The target is a Type I restriction enzyme R protein N-terminal domain-containing protein from Archaea.

Target sequence: MKVTKEKQLYEVIKERLEEILKAKFNDFYLEITADTGFSNKLKSEIPRGREIIFNFLKKARPDITGFVKENSFSYFIVVEIKSSSIELDDIYQTKKYAQLLEAKYVLLISTNEIPEEIKRLDKAIYPYLLEGCYGYERIVLVHFDINKKRIC

Starting minibinder: MSSSSSFSSTVYNLDLSSMSDEKLSSVLRELKDLAEKTGDPEAVKAIEKIVEGSKTGREAFEKLKNDKEFQKFLEENSFEITFIIYLYYYSS

Predicted structure:
């Protein structure tokens, strides 16, 4: 029951992201990677010589992983999804995935409101908590209201 | 807590001041399309009126931050709006 609800949440979010992506990109791909390994399609977009990252993503992966293609370049997408409030460790886990995959678009999505303490921490420390490393620009925190019937 | 409070809370960690007018105009077009798709004619009217009355995408966004119908639309569609803005934030 609980596993089925999480799978449904991932599928709903993936579909919403795809609808938005298709408005801007002709070539994109998203897959749910929470409980399964990376597909060959996704692996083929990692530059040769960087395959070592998969050794560190065997047991823990983003909930959704994908890419968009622009001008023959692949730009990775990392999405982490929480059914509870975002915690500090979730942000660092998301940063790890983003750095390993050199993701350009990095989302940390929660079905709960973004905690005010997280917003205050982000403003209070340097470098700012949500600023990206080289390889991605910024982690975007998003509240997903499961009670809204938008497009779904 | 008057002018930009609700907008900043909803689209929290993207700094629109760094986006070009062309990107902001593209975002506004996609937001209007979203409002049409979700059946929100008041948001469509607000976007159309303010965009028509503005010289640039930046001017339009500054006015929309204070528009009650847009604020409601933003709160109801925060996920989609945030991701749309994000896609243009770092696009080439």
């Amino acid at each position: 029951m609980k596993v089925t609800k999480e799978k449904q949440l991932y599928e709903v979010i993936k579909e919403r992201l795809e609808e938005i992506l298709k408005a801007k990109f002709n070539d994109f791909y998203l897959e749910i990677t929470a409980d399964t390994g990376f597909s060959n399609k996704l692996k083929s977009e990692i530059p040769r010589g960087r395959e070592i990252i998969f050794n560190f993503l065997k047991k823990a992966r983003p909930d959704i992983t994908g890419f968009v293609k622009e001008n023959s370049f692949s730009y990775f997408i990392v999405v982490e999804i929480k059914s509870s409030s975002i915690e500090l460790d979730d942000i660092y886990q998301t940063k790890k995935y983003a750095q390993l995959l050199e993701a350009k678009y990095v989302l940390l999505i929660s079905t709960n409101e973004i905690p005010e303490e997280i917003k205050r921490l982000d403003k209070a420390i340097y470098p700012y908590l949500l600023e990206g490393c080289y390889g991605y620009e910024r982690i975007v925190l998003v509240h997903f209201d499961i009670n809204k019937k938008r497009i779904c | 807590m008057s002018s930009s409070s609700s907008f900043s809370s909803t689209v929290y960690n993207l700094d629109l001041s760094s986006m070009s007018d062309e990107k902001l105009s593209s975002v506004l077009r996609e937001l209007k399309d979203l409002a049409e798709k979700t059946g929100d004619p008041e948001a469509v009217k607000a976007i159309e009126k303010i965009v028509e009355g503005s010289k640039t995408g930046r001017e339009a966004f500054e006015k929309l931050k204070n528009d009650k119908e847009f604020q409601k639309f933003l709160e109801e569609n925060s996920f989609e709006i945030t991701f749309i803005i994000y896609l243009y934030y770092y696009s080439s």

Every structure and outcome here is a computed prediction, and none is a laboratory measurement.

Round 1. What happens when the starting binder, our template, receives Asn13→Met, Phe83→Tyr and Ser92→Asp?

Result: Predicted binding is much weaker, and the template stays. The variant has no reliable docking position. In the template, Asn13 hydrogen-bonds to the target's backbone, while Phe83, on helix 5, lies against the target's Leu17, Ile20, Leu21 and Leu107. Methionine lacks asparagine's amide, and tyrosine brings a hydroxyl to an oily patch, so either could be responsible.

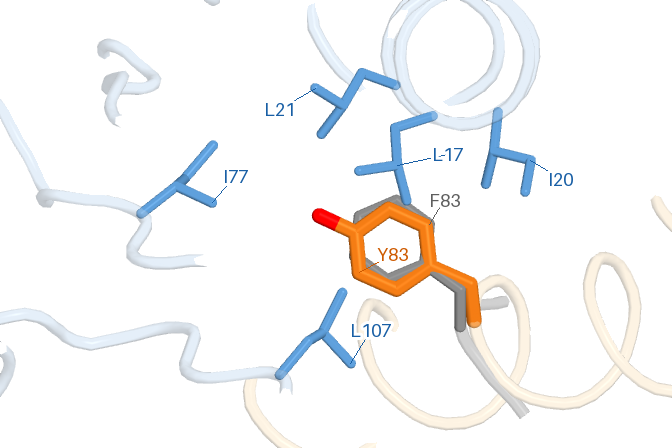
Phe83→Tyr beside target Leu17, Ile20, Leu21 and Leu107, with the old side chain gray, the new one orange and target residues blue. Only one of the repeated predictions is pictured each time, with dashes for its possible hydrogen bonds; some don't hold up in repeat predictions, and the text doesn't count them.

Round 2. How does the template fare with Tyr12→Met, Lys37→Arg and Phe79→Glu?

Result: It comes out far behind in the prediction, with no dependable placement. The template's loop residue Tyr12 rests on target Lys119 and hydrogen-bonds to Asp122, while Phe79 covers target Leu17, Ile109, Val142 and Phe144. A charge among those nonpolar groups is plausibly costly, though the substitutions cannot be separated.

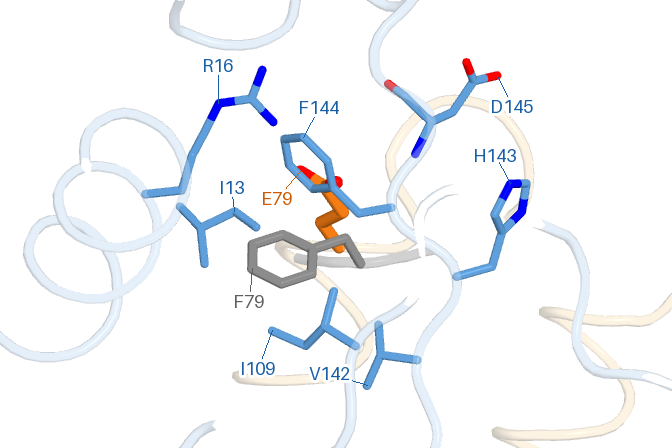
Phe79→Glu, overlaid on the earlier pose, near target Ile109, Val142 and Phe144.

Round 3. What does Ser91→Asp do alone?

Result: Computed binding goes up, and this becomes the template. Near the binder's C-terminus, serine only grazes the target's Lys24, Lys104 and Tyr105. Aspartate forms a salt bridge with Lys24, which apparently outweighs having the like-charged target Glu70 nearby.

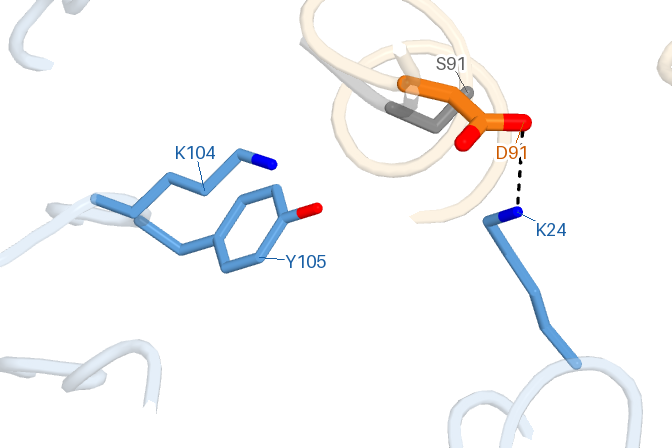
Ser91→Asp with target Lys24, Lys104 and Tyr105.

Round 4. What follows from Thr38→Tyr, Glu80→Leu and Phe83→Glu?

Result: The set is predicted to be strongly deleterious and is dropped. No trustworthy complex emerges. Leucine cannot keep Glu80's salt bridge to target Arg16, and glutamate is a poor chemical match for Phe83's hydrophobic site. Thr38 has little contact to lose, although a bulky replacement might also matter.

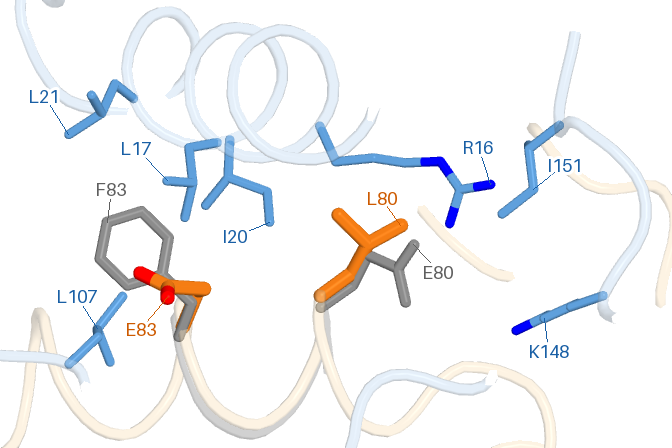
Phe83→Glu and Glu80→Leu, overlaid on the earlier pose, near target Arg16, Leu17, Ile20 and Leu21.

Round 5. What is the effect of Phe83→Leu, Tyr86→His and Leu87→Val, all on helix 5?

Result: The modelled interaction gets much weaker, so the template stands. Leu83 no longer reaches target Leu21, and Val87 loses target Leu21 and Tyr105. His86 still touches the target's Tyr105, Leu107 and Val140 but lacks tyrosine's hydrogen bonds to the Val106 and Arg138 backbone. Three smaller side chains probably leave this surface underfilled.

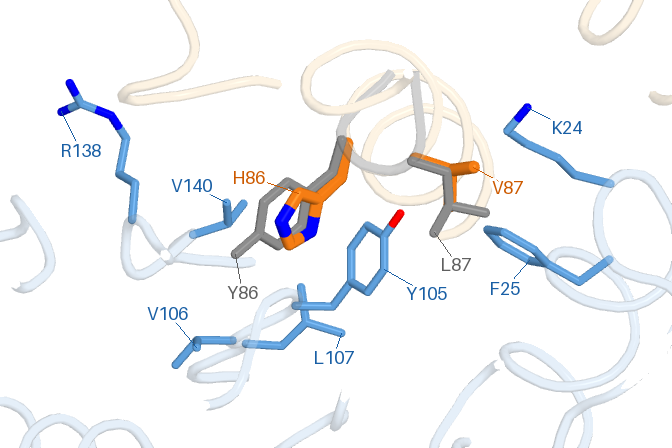
Tyr86→His and Leu87→Val with target Phe25, Tyr105, Val106, Leu107 and Val140.

Round 6. Where do Tyr12→Phe, Glu76→Ile and Tyr86→Asp lead?

Result: Predicted binding is weaker, and the template is unchanged. Phe12 retains most of tyrosine's packing but has no hydroxyl for target Asp122. Asp86 keeps only target Val140, and Ile76's backbone hydrogen bond moves from target Lys148 to Lys149. The two lost tyrosines are the likeliest causes.

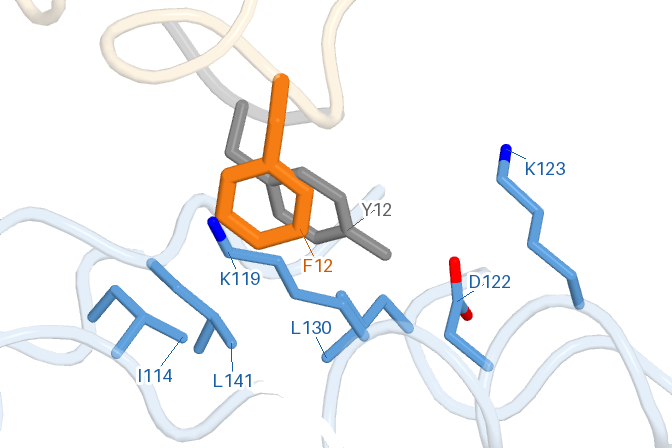
Tyr12→Phe among target Lys119, Asp122, Leu130 and Leu141.

Round 7. How do Leu14→Met, Asn77→Gln and Ile84→Val affect the design?

Result: Computed binding goes down sharply, and none is kept. Met14 still meets target Val140, Val84 still meets target Ile20, and position 77 remains marginal. Binder Asp91 loses its packing on target Lys24, but new backbone hydrogen bonds appear elsewhere. The contacts do not explain so large a drop.

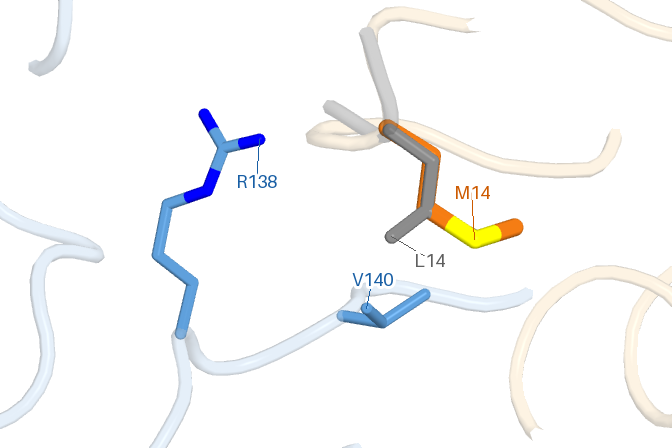
Leu14→Met beside target Arg138 and Val140.

Round 8. What about Phe79→Ile by itself?

Result: This variant comes out far behind in the prediction and is set aside. Phe79 spans the target's Ile13, Arg16, Leu17, Ile109, Val142 and Phe144, whereas the isoleucine variant cannot be placed with confidence. The smaller, branched side chain may give too little anchoring in this particular template.

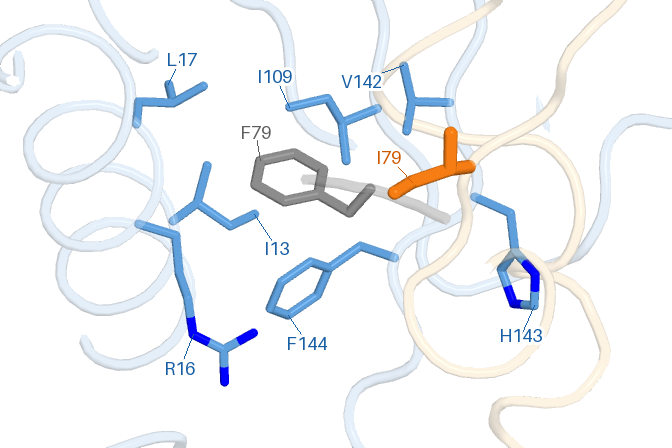
Phe79→Ile, overlaid on the earlier pose, near target Ile13, Leu17, Ile109 and Phe144.

Round 9. What comes of Lys37→Glu, on helix 2?

Result: The substitution is predicted to be about neutral, and the template keeps lysine. Lys37 only brushes the target's C-terminal end, and glutamate makes no lasting contact. Charge probably matters little at such a peripheral position.

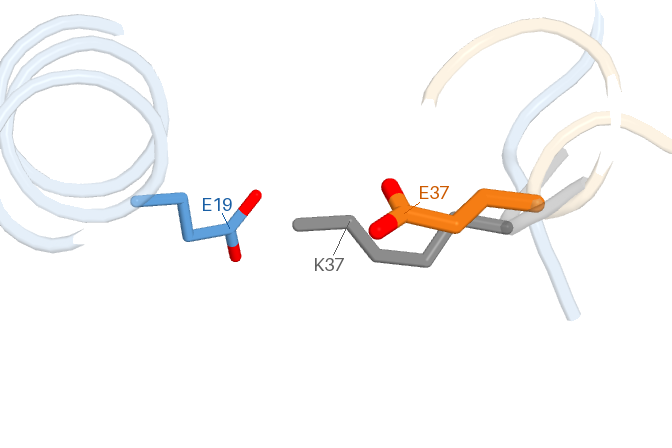
Lys37→Glu near target Glu19.

Round 10. How does the combination Tyr12→Glu, Ile84→Thr and Leu87→Met perform?

Result: The modelled interaction gets far weaker, leaving the template in place. Glu12 gains a salt bridge to target Lys119 but gives up Ile114, Leu130, Leu141 and the Asp122 hydrogen bond. Thr84 hardly reaches target Ile20, and Met87 trades target Leu21 and Tyr105 for Ile20. One new charge pair seems insufficient to repay the lost packing.

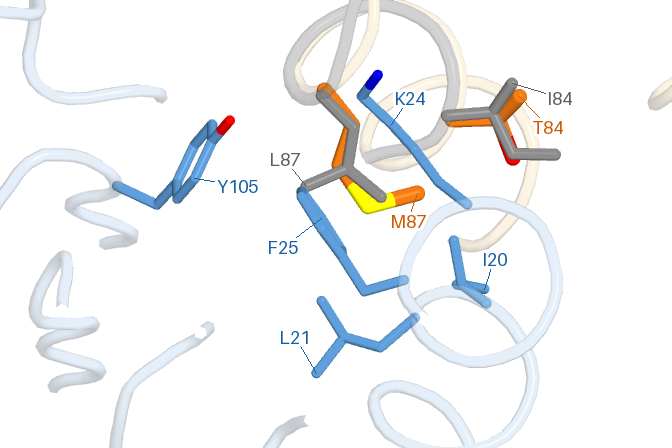
Leu87→Met and Ile84→Thr with target Ile20, Leu21, Lys24, Phe25 and Tyr105.

Round 11. What happens with Ile84→Val and Leu87→Glu?

Result: Predicted binding is much weaker, and the pair is discarded. The binder shifts, and Val84 leaves target Ile20. Glu87 hydrogen-bonds to target Tyr105 but loses leucine's hydrophobic contacts and sits near the target's negative Glu70. Binder Tyr86 also loses packing on target Val106 and Leu107, suggesting that the disturbance spreads along the helix.

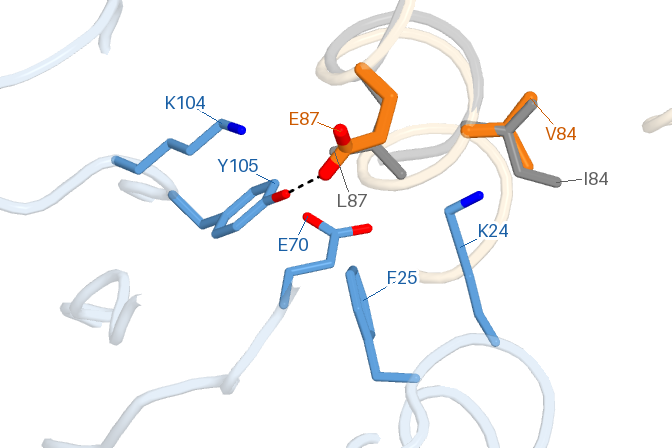
Leu87→Glu and Ile84→Val, with the old binder overlaid on the new pose, near target Lys24, Phe25, Glu70 and Tyr105.

Round 12. What does Glu76→Asp do?

Result: Computed binding is about level, and the template retains glutamate. A hydrogen bond from the binder's backbone to target Lys148 gives way to a faint contact. The charge is preserved, and that bond appears to contribute little.

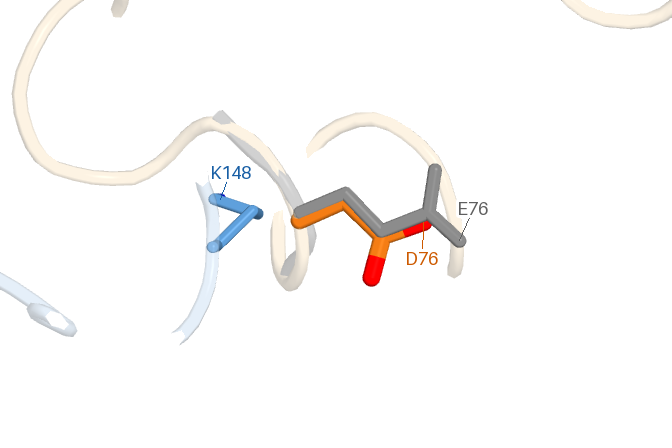
Glu76→Asp beside target Lys148.

Round 13. How does the template respond to Thr10→Tyr and Tyr90→Met?

Result: The pair comes out ahead in the prediction and forms the new template. Thr10 has no stable partner, whereas Tyr10 makes a backbone-to-backbone hydrogen bond with His143 in a target strand. Met90 keeps the backbone bond to target Lys104 and packs against Lys104 and Tyr105, giving up Tyr136 and Arg138. Either substitution could supply the gain, and the His143 bond alone is no guarantee, since Thr10 also makes it in rounds 7 and 11.

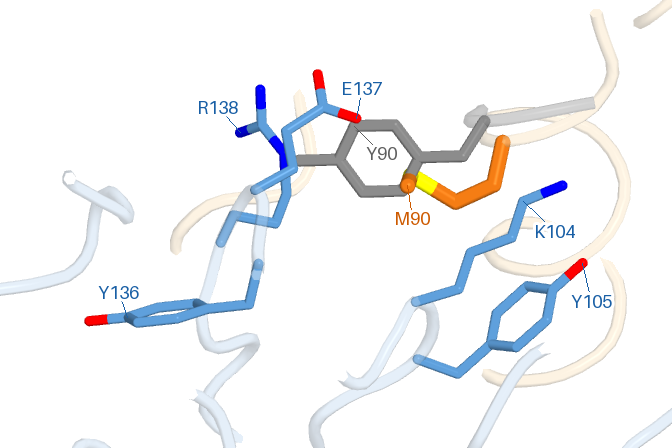
Tyr90→Met with target Lys104, Tyr105, Tyr136, Glu137 and Arg138.

Round 14. What is the outcome of Tyr12→Gln, Ile84→Leu and Tyr88→Asp?

Result: Computed binding goes down steeply, so the template holds. Gln12 merely skims target Lys123, losing tyrosine's packing and its hydrogen bonds to target Asp122 and Leu141. Leu84 keeps target Ile20. The binder's Asp88 and Glu30 form salt bridges with target Lys24, but Asp91 loses its own. The vacated Tyr12 site is the leading suspect.

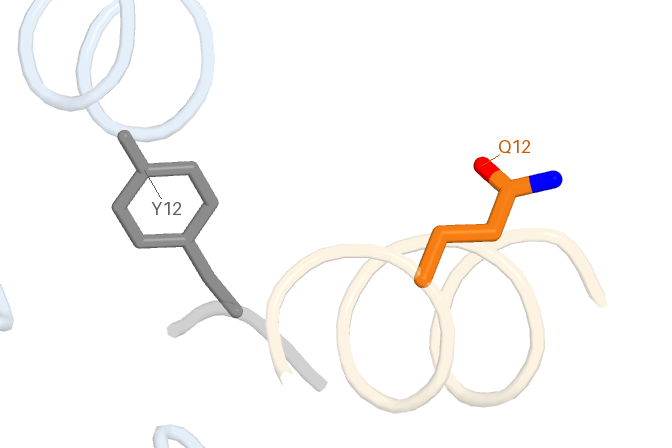
Tyr12→Gln, with the old binder overlaid on the new pose and no target residue near enough to draw.

Round 15. What do Ser5→Glu, Glu30→Leu and Phe79→Ile do together?

Result: The modelled interaction gets stronger, and all three enter the template. Ile79 packs against the target's Ile13, Leu17, Ile109 and Phe144, losing Arg16 and Val142. Glu5 has no regular partner, and position 30 still only grazes target Ala23. Elsewhere, Tyr10 gains packing on target His143, and the backbones of Ser8 and Glu76 bond to target Lys119 and Arg16.

Phe79→Ile alone is strongly deleterious in the round 8 prediction, so its effect seems to depend on the accompanying substitutions or those from round 13. None of the three can be credited individually.

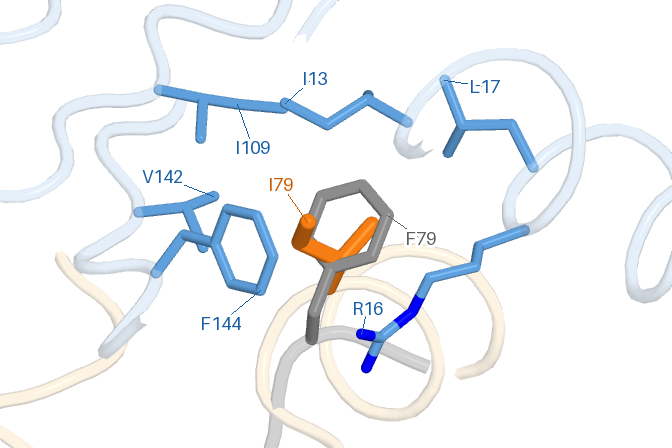
Phe79→Ile among target Ile13, Leu17, Ile109, Val142 and Phe144.

Round 16. What follows from Asp15→Met, Thr38→Arg and Tyr86→His?

Result: These are predicted to be highly deleterious and are not adopted. Met15 gains target Val140, while Arg38 leaves target Arg150 to pair with Glu19, close to the like-charged Arg16. His86 loses packing on target Val106 and the bond to Arg138's backbone. The binder moves, separating its Tyr10 from target His143 and its Tyr12 from target Lys119. The new contacts apparently fail to make up for those losses.

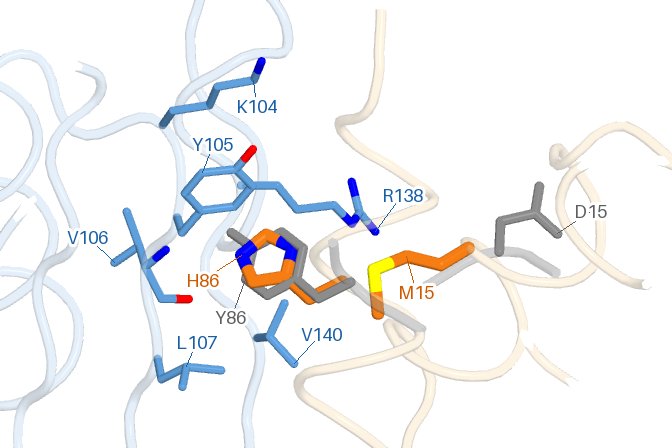
Tyr86→His and Asp15→Met with target Tyr105, Val106, Leu107, Arg138 and Val140.

The best design comes from round 15 and carries Ser5→Glu, Thr10→Tyr, Glu30→Leu, Phe79→Ile, Tyr90→Met and Ser91→Asp. Its interface is confidently modelled, and its predicted binding is much stronger than the starting binder's.

Final sequence: MSSSESFSSYVYNLDLSSMSDEKLSSVLRLLKDLAEKTGDPEAVKAIEKIVEGSKTGREAFEKLKNDKEFQKFLEENSIEITFIIYLYYMDS

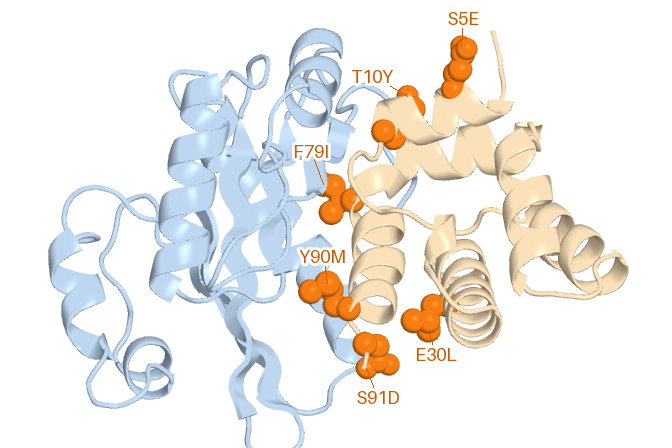
The final complex, with the target pale blue, the binder pale orange and side chains that differ from the start as orange spheres.

For this target, the predictions favor a binder helix with a hydrophobic face: Phe or, depending on context, Ile at 79, followed by Phe83, Ile84 and Leu87. Tyr86 adds both packing and hydrogen bonds to the target's backbone. A second anchor runs along the target's strand, where binder Tyr10 meets His143, Asn13 bonds to the backbone, and Tyr12 offers a ring for packing and a hydroxyl for Asp122. Acidic side chains suit the edges, with binder Glu80 facing target Arg16 and Asp91 facing target Lys24, while binder positions 37 and 76 tolerate the single substitutions tried.

The predictions argue against charges at binder positions 79, 83, 86 and 87, against shrinking several packing residues at once, and against replacing Tyr12 or Tyr86. Most of that evidence comes from combined substitutions, so it says more about the pattern than about any one residue.